The starting design was a 70-residue minibinder whose two helices lay along a long helix of the target, an IS110 family transposase from Pontibacter.

Target sequence: MKACKAVLASIEKQLERLEEQMQQTAEEHCRDLFSLLQTIPGISSKSAMELIIVSGGFKNFTSAKQFSAFIGICPCINESGTSIRGYRGISRIGDKNIRATLYMCSMAAKVYNRGCRELYERMVAAGKAKKVALVAVINKLLKQVFGIVNSGEVYCANS

Starting binder sequence: SEEDIYRKLLSIYESYQEFKAYAKKVRSLIDNGEGSPLEISMMLDELAKMNKRLERGIRELKRMIKEYEQ

Modelled complex:
């Protein structure tokens, strides 16, 4: 078992190296989009990269609502009449991972992203459960994401 | 094409997540004292194969990007 633990530790280190290579490769190809997303308070370099990968560079999505439904944030999954089903490369593991990433983004955004903070505070003051307010923050973050992706302009706090 | 690049990148990302999940499972088994040394060794061999496939996948992705941007 000692030898098995050592082999696993080596594999876990290679896992970290693979993540770094994947991130660097994607950043080099998607530099402008990567830079734009990171202007949004609450979105880190890692979360920006995961959003780019899962969305396919946002080429298959036109709205935050469409993307939110695709990854299962919104419980009403109504897939009538679009070719979004053709972009089904993501596994259930990937769906769970991007949802967890967005939840962590919302934890940062409720403090540092003015629009998201004001939304969170308003909902909690109105008696909403904190988890309900955080889901609303995720959706607002996604609207900010699609706003800058569609415009090509850096994030502005008034949006 | 750029669509092929994003499709490849997504494929690599999904394989990476499977690799990460499988490594986490093996870590849990070892930490809990579950599974025989033979069973753990076979799982580690599979992890090594997953790692090699991912390295190859990343090399192919880099080649595809270089060709597209030329």
């Amino acid at each position: 078992m000692k030898a098995c633990k050592a082999v696993l530790a080596s594999i876990e280190k290679q896992l970290e190296r693979l993540e770094e290579q994947m991130q660097q490769t994607a950043e080099e190809h998607c530099r402008d989009l990567f830079s734009l997303l990171q202007t949004i308070p609450g979105i880190s370099s890692k979360s920006a990269m995961e959003l780019i990968i899962v969305s396919g560079g946002f080429k298959n999505f036109t709205s935050a609502k469409q993307f939110s439904a695709f990854i299962g944030i919104c419980p009403c999954i109504n897939e009538s009449g679009t070719s979004i089903r053709g972009y089904r490369g993501i596994s259930r593991i990937g769906d769970k991972n991007i949802r967890a990433t967005l939840y962590m983004c919302s934890m940062a955004a409720k403090v540092y992203n003015r629009g998201c903070r004001e939304l969170y505070e308003r909902m909690v003051a109105a008696g909403k459960a904190k988890k309900v307010a955080l889901v609303a923050v995720i959706n607002k973050l996604l609207k900010q994401v699609f706003g800058i992706v569609n415009s090509g302009e850096v994030y502005c706090a008034n949006s | 094409s750029e669509e092929d690049i994003y499709r490849k990148l997504l494929s690599i990302y999904e394989s990476y997540q499977e690799f990460k999940a499988y490594a986490k499972k093996v870590r849990s088994l070892i930490d809990n004292g579950e599974g025989s040394p033979l069973e753990i060794s076979m799982m580690l061999d599979e992890l090594a194969k997953m790692n090699k496939r991912l390295e190859r996948g990343i090399r192919e992705l880099k080649r595809m990007i270089k060709e597209y941007e030329q």

Both binder helices followed a largely nonpolar stripe running from the target's Cys4 to its His29. The first also reached a neighbouring surface that included target Ile53, Lys59, Ser91 and Asn97. All structures and outcomes described here were computed, and none was confirmed by experiment. Each candidate was made from the best binder so far, termed the working design, and compared with it.

The first candidate combined p.Phe19Trp and p.Glu55Leu. In the binder's first helix, Phe19 had rested on target Ile11, Leu15 and Leu18; in its second, Glu55 had grazed target Leu18. The predicted grip was greatly loosened. Trp19 kept the old contacts and added target Gln14, while Leu55 settled against target Leu18. The larger ring may have crowded the helices, although the edits were not separated.

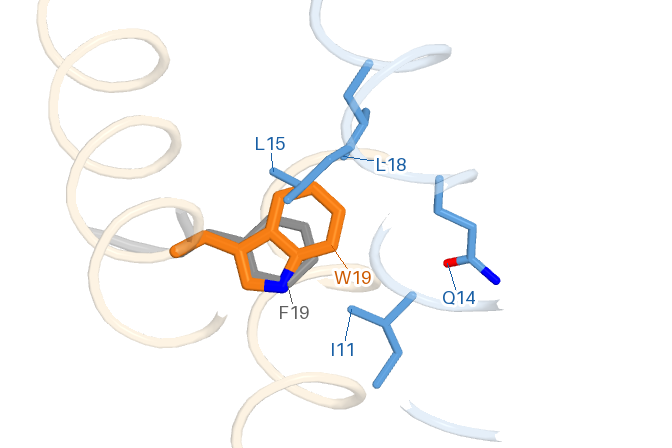
The p.Phe19Trp site, with the old side chain in gray, the new in orange, and target Ile11, Gln14, Leu15 and Leu18 in blue. Dashes in these pictures mark polar contacts in a single prediction; only those that persist from model to model count as bonds in the text.

The edits p.Gln17His and p.Glu55Phe replaced a glutamine lying against target Asn97 and the glutamate near target Leu18. They made for an essentially unchanged binder in the prediction. His17 hydrogen-bonded to target Asn97, and Phe55 covered target Gln14, Arg17 and Leu18. Losses elsewhere, including the bond from binder Asn51 to target Gln14, possibly offset these gains.

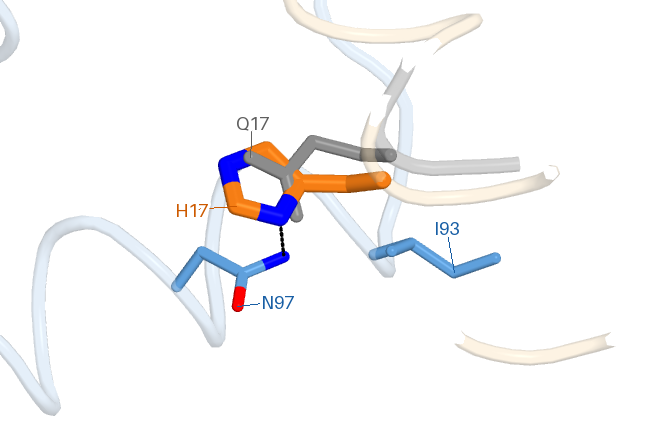
The p.Gln17His site with target Ile93 and Asn97.

Next came p.Glu2Asp with p.Leu44Lys. Binder Glu2 had engaged target His29 and Lys59, and binder Leu44 had nestled among target Cys4, Val7 and Leu8. In predicted binding, this candidate fell far short of the working design. Asp2 preserved the hydrogen bond and salt bridge, but Lys44 touched only target Val7. Placing a charge in that nonpolar patch seemed the likelier cause.

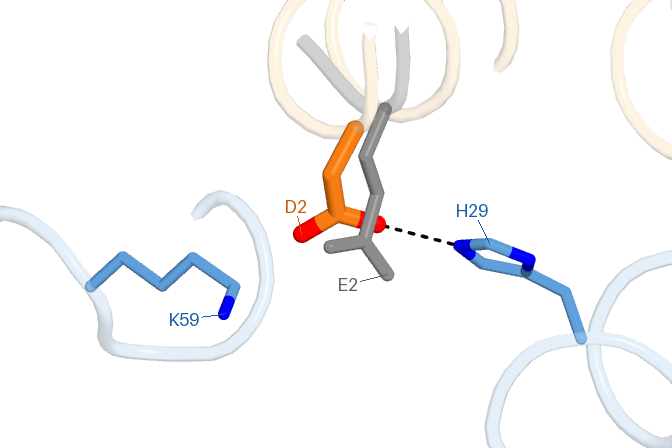
The p.Glu2Asp site with target His29 and Lys59.

Another candidate paired p.Arg27Lys with p.Asn51Ser. Binder Arg27 had lain on target Leu8 and formed a salt bridge with target Glu12, while binder Asn51 had hydrogen-bonded to target Gln14. With both edits in place, modelled binding was much weaker. Lys27 lost the salt bridge, perhaps through its shorter reach, and Ser51 only skimmed target Gln14 and Leu18.

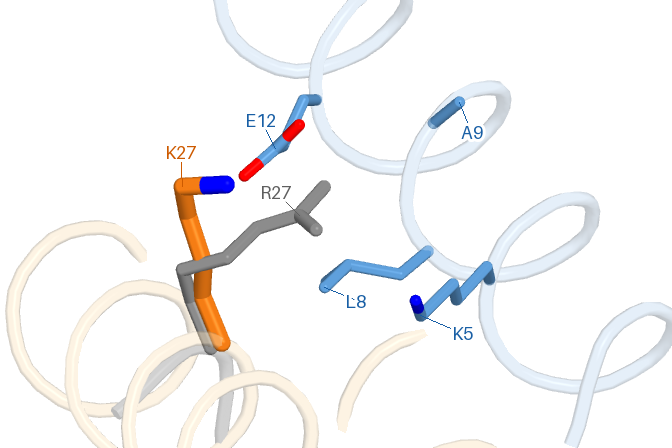
The p.Arg27Lys site with target Lys5, Leu8, Ala9 and Glu12.

The binder was then altered by p.Asn51Ser alone, shortening the second-helix side chain that had leaned on target Gln14. Its predicted grip was tightened, and the edit was carried forward. Ser51 hydrogen-bonded to target Gln14, and binder Glu55 now rested on target Leu18, suggesting that the smaller residue allowed a closer fit. The result also implicated p.Arg27Lys in the preceding loss.

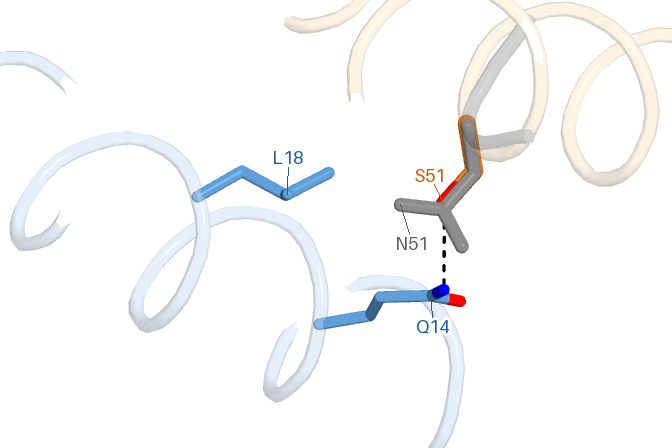
The p.Asn51Ser site with target Gln14 and Leu18.

The edit p.Glu14Ile replaced a first-helix glutamate that, in the working design, scarcely reached target Gly94. It made for a binder of about the same expected strength and was not retained. Ile14 met the target loop at Ile90 and Ser91, while binder Tyr13 exchanged target Met22 for Val54 and Ile90. Packing appeared to have been redistributed without net benefit.

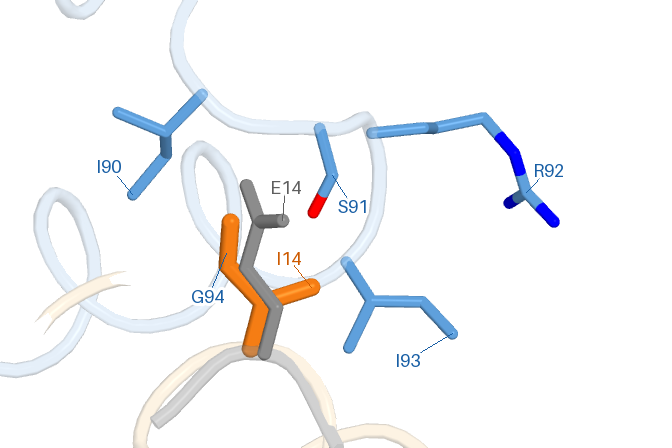
The p.Glu14Ile site with target Ile90, Ser91, Arg92, Ile93 and Gly94.

Near the end of the binder's second helix, p.Ile65Leu changed a residue that abutted target His29. The candidate was predicted to underperform the working design by a wide margin. Leu65 still touched that histidine, although binder Glu69 lost its hydrogen bond to it. The contacts did not readily explain so large an effect; side-chain branching may have mattered.

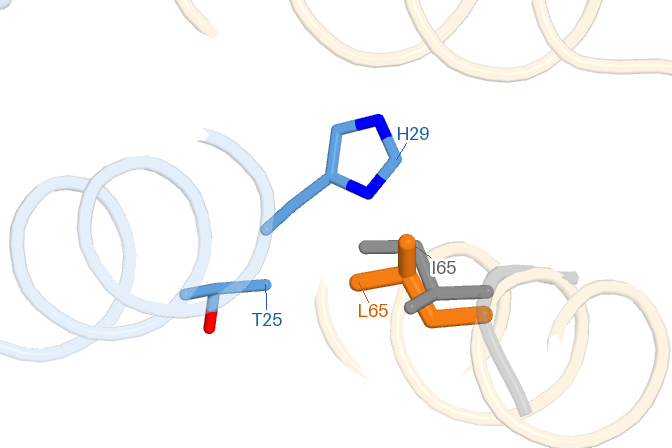
The p.Ile65Leu site with target Thr25 and His29.

The pair p.Glu2Asp and p.Glu14Pro altered the glutamate held by target His29 and Lys59 and the one bordering target Gly94. With these in place, computed binding was far weaker. Asp2 again kept its polar bonds, Pro14 touched target Ile93, and contacts shifted along both binder helices. Proline lacks a backbone amide hydrogen and plausibly distorted the first helix, though a cost from aspartate could not be excluded.

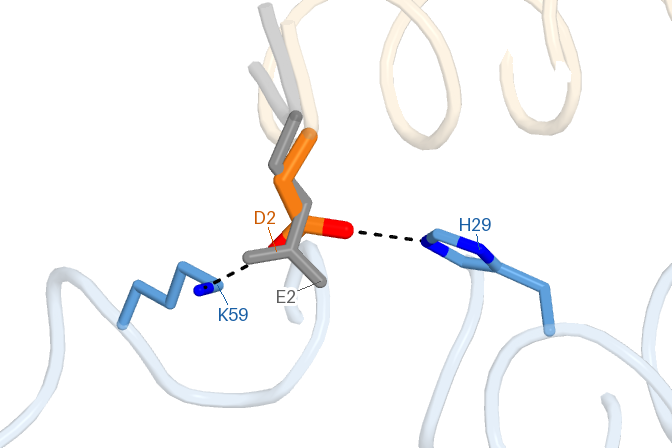
Binder position 2, showing p.Glu2Asp beside target His29 and Lys59.

The binder next received p.Glu14Ile and p.Phe19Met. Its Glu14 had only brushed target Gly94, whereas its Phe19 had pressed on target Ile11 and Leu15. The modelled grip was tightened, and both edits joined the working design. Ile14 contacted target Ile90, Met19 contacted target Leu15, and binder Tyr13 gained target Val54. Since p.Glu14Ile alone had been neutral, the gain probably came from the flexible methionine easing the fit, by itself or together with the isoleucine.

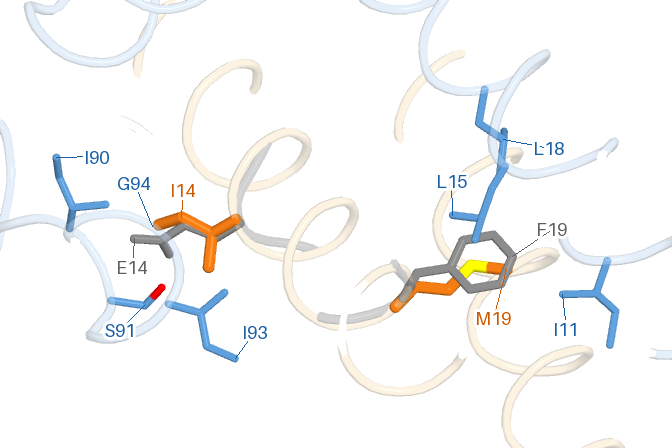
The p.Glu14Ile and p.Phe19Met sites with target residues including Ile11, Leu15, Leu18, Ile90 and Gly94.

A further candidate carried p.Tyr13His and p.Ile30Leu. Binder Tyr13 had spanned target Met22, Glu50, Ile53 and Val54 and hydrogen-bonded to target Asn97; binder Ile30 had covered target Met1, Cys4, Lys5 and Leu8. The edits made for little change in predicted binding and were set aside. His13 retained only target Glu50 and Ile53, and Leu30 lost target Met1. Binder Ile58 picked up target Met22, which may have compensated.

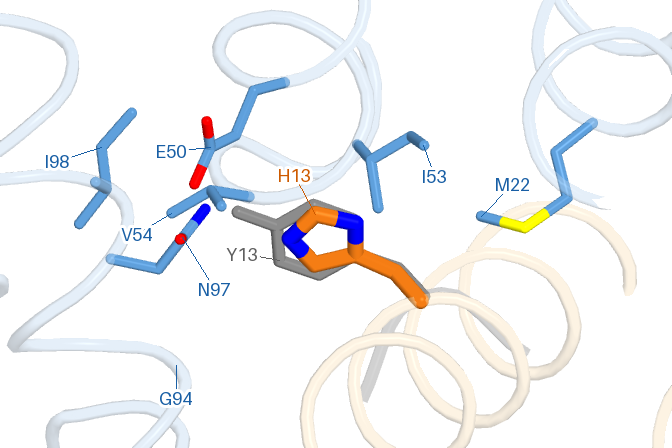
The p.Tyr13His site with target residues including Met22, Glu50, Ile53, Val54 and Asn97.

The edits p.Met19Lys and p.Ile58His replaced the methionine on target Leu15 and an isoleucine on target Leu18 and Gln21. This candidate's computed binding trailed that of the working design. Lys19 stayed on target Leu15, while His58 gave up target Leu18 and hydrogen-bonded to target Thr25. Either polar group may have been costly to bury against this leucine-rich face.

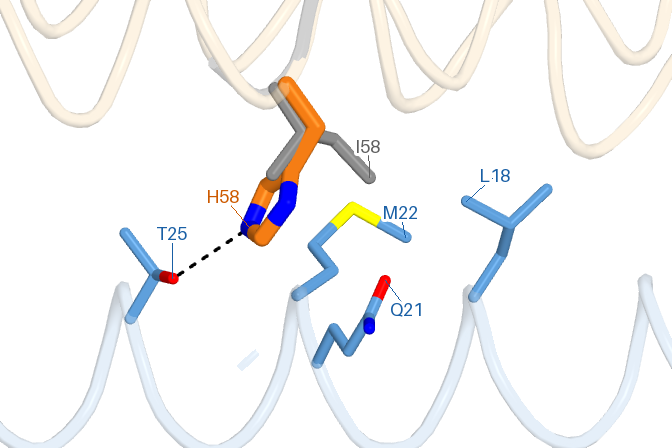
The p.Ile58His site with target Leu18, Gln21, Met22 and Thr25.

In the binder's first helix, p.Leu10Thr and p.Ala23Val changed a leucine against target Ile53 and an alanine in marginal contact with target Leu8 and Leu15. With both in place, predicted binding was weaker. Thr10 bonded to the backbone of target Ile53 and touched target Ile90, and Val23 met target Glu12. Reduced nonpolar cover of Ile53, or the lower helix preference of both new residues, could have been responsible.

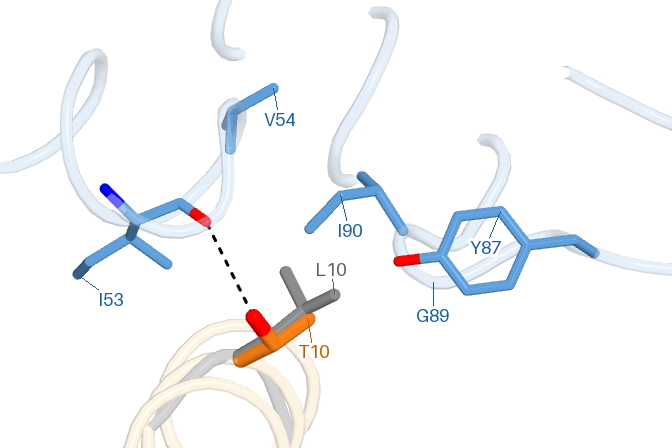
The p.Leu10Thr site with target Ile53, Val54, Tyr87, Gly89 and Ile90.

The binder was also altered by p.Arg27Gln and p.Lys62Arg. Its Arg27 had paired with target Glu12, and its Lys62 had hardly reached target Thr25. The expected grip was sharply loosened. Arg62 gained a hydrogen bond to target Thr25, whereas Gln27 kept target Leu8 but lost the salt bridge. The same loss had accompanied lysine at position 27, making it the probable cause.

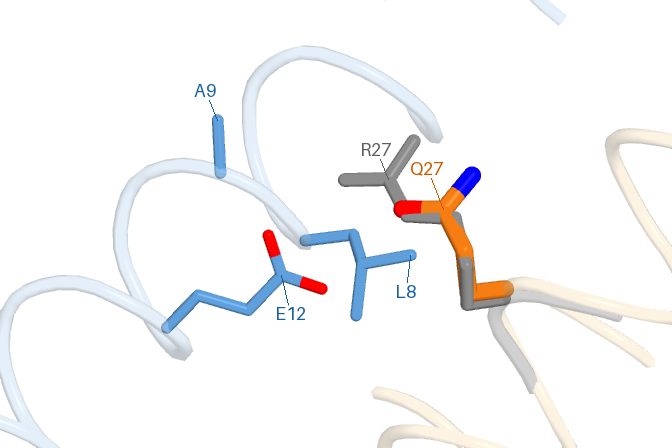
The p.Arg27Gln site with target Leu8, Ala9 and Glu12.

The single edit p.Glu2Asn neutralized the residue that had bonded to target His29 and Lys59. It made for a practically unchanged binder in the prediction and was not adopted. Asn2 kept the hydrogen bond to target His29, but the salt bridge disappeared, as did binder Glu69's bond to that histidine. Both therefore seemed dispensable, and loss of the latter was an unlikely explanation for the p.Ile65Leu result.

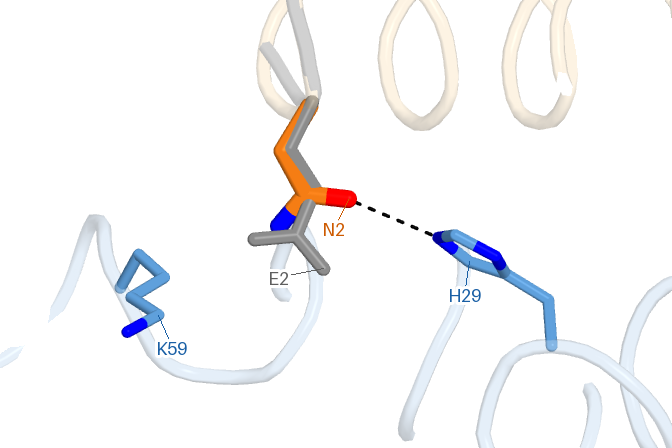
The p.Glu2Asn site with target His29 and Lys59.

The edits p.Leu10Phe and p.Leu47Phe enlarged leucines that had sat on target Ile53 and Ile11, respectively. In modelled binding, the candidate greatly underperformed the working design. Both rings kept those partners, and Phe10 added target Val54 and Ile90. No lost contact explained the decline, but one or both rings may have been too bulky for the space between the chains.

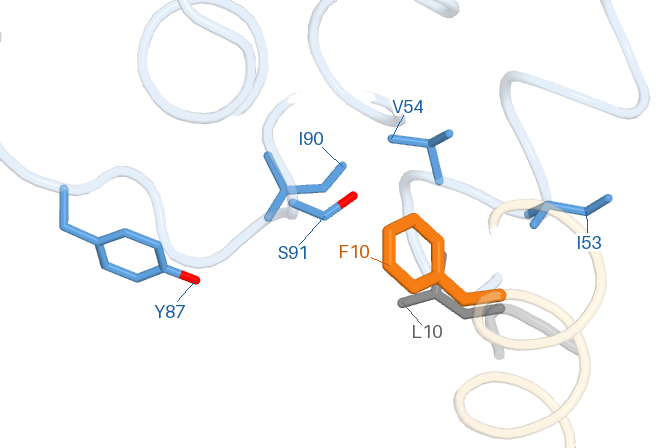
The p.Leu10Phe site with target Ile53, Val54, Tyr87, Ile90 and Ser91.

The edit p.Lys20Arg replaced a first-helix lysine lying near the like-charged target Lys46. With it in place, predicted binding was about the same, and the working design was kept. Arg20 no longer sat close to that lysine and hydrogen-bonded to target Asn97. Competition from water may have left the new bond worth little.

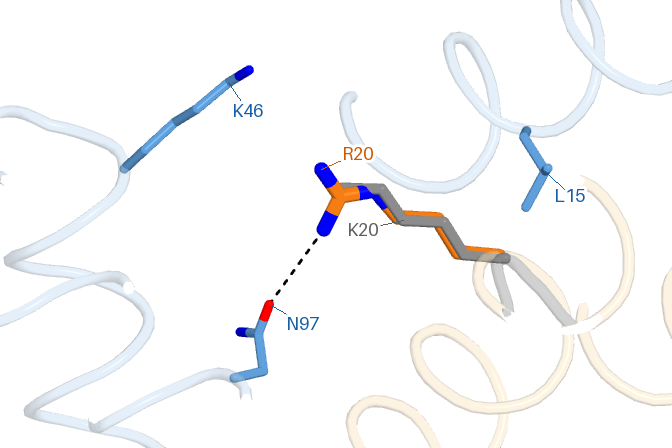
The p.Lys20Arg site with target Leu15, Lys46 and Asn97.

In the binder's second helix, p.Leu44His changed the leucine seated among target Cys4, Val7 and Leu8. The candidate's computed binding fell far below that of the working design. His44 kept target Cys4 and Val7 but traded Leu8 for Ile11. Together with the earlier lysine candidate, this suggested that the site needed a nonpolar side chain reaching target Leu8.

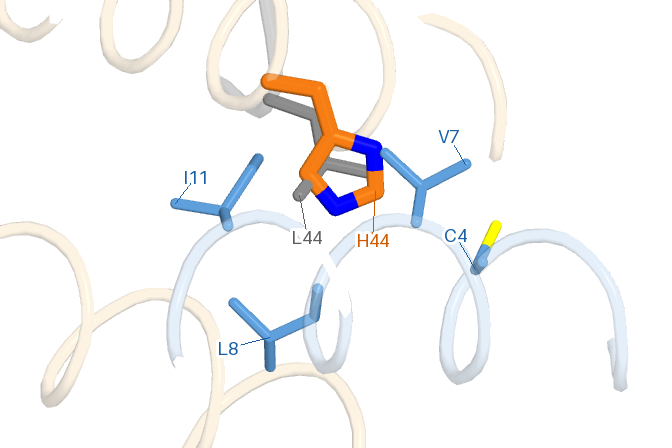
The p.Leu44His site with target Cys4, Val7, Leu8 and Ile11.

The best design overall carried p.Glu14Ile, p.Phe19Met and p.Asn51Ser. It was predicted to bind far better than the starting design, and its interface was modelled with confidence. In this complex, the hydrogen bond to target Gln14 came from binder Glu55 instead of Ser51.

Final binder sequence: SEEDIYRKLLSIYISYQEMKAYAKKVRSLIDNGEGSPLEISMMLDELAKMSKRLERGIRELKRMIKEYEQ

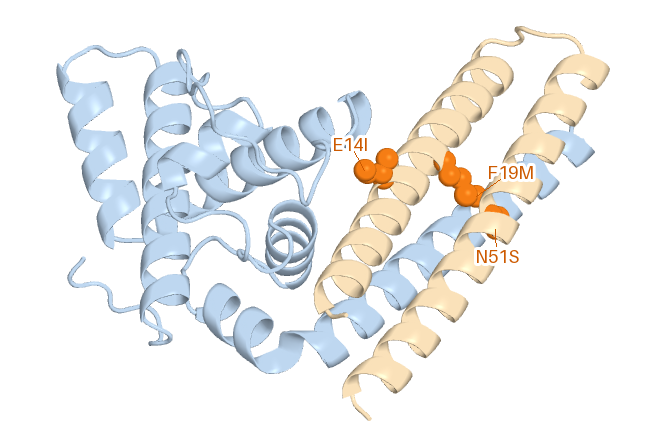
The whole final complex, with the target in pale blue, the binder in pale orange and side chains differing from the start as orange spheres.

Against this target, the predictions favored moderately sized nonpolar side chains along the long helix: leucine at binder position 44 and, on the evidence of paired edits, methionine at 19, leucine at 10 and 47, and isoleucine at 58. They also favored arginine at binder position 27 to reach target Glu12, isoleucine at 65 against target His29, and a small serine at 51 near target Gln14. Isoleucine at binder position 14 fitted beside target Ile90 but gave no benefit alone. Binder positions 2, 13, 17, 20, 30 and 55 each tolerated at least one substitution. The predictions disfavored candidates that put polar or charged groups on the nonpolar stripe, larger aromatic rings at already packed sites, or proline within a helix, even when those candidates formed new contacts.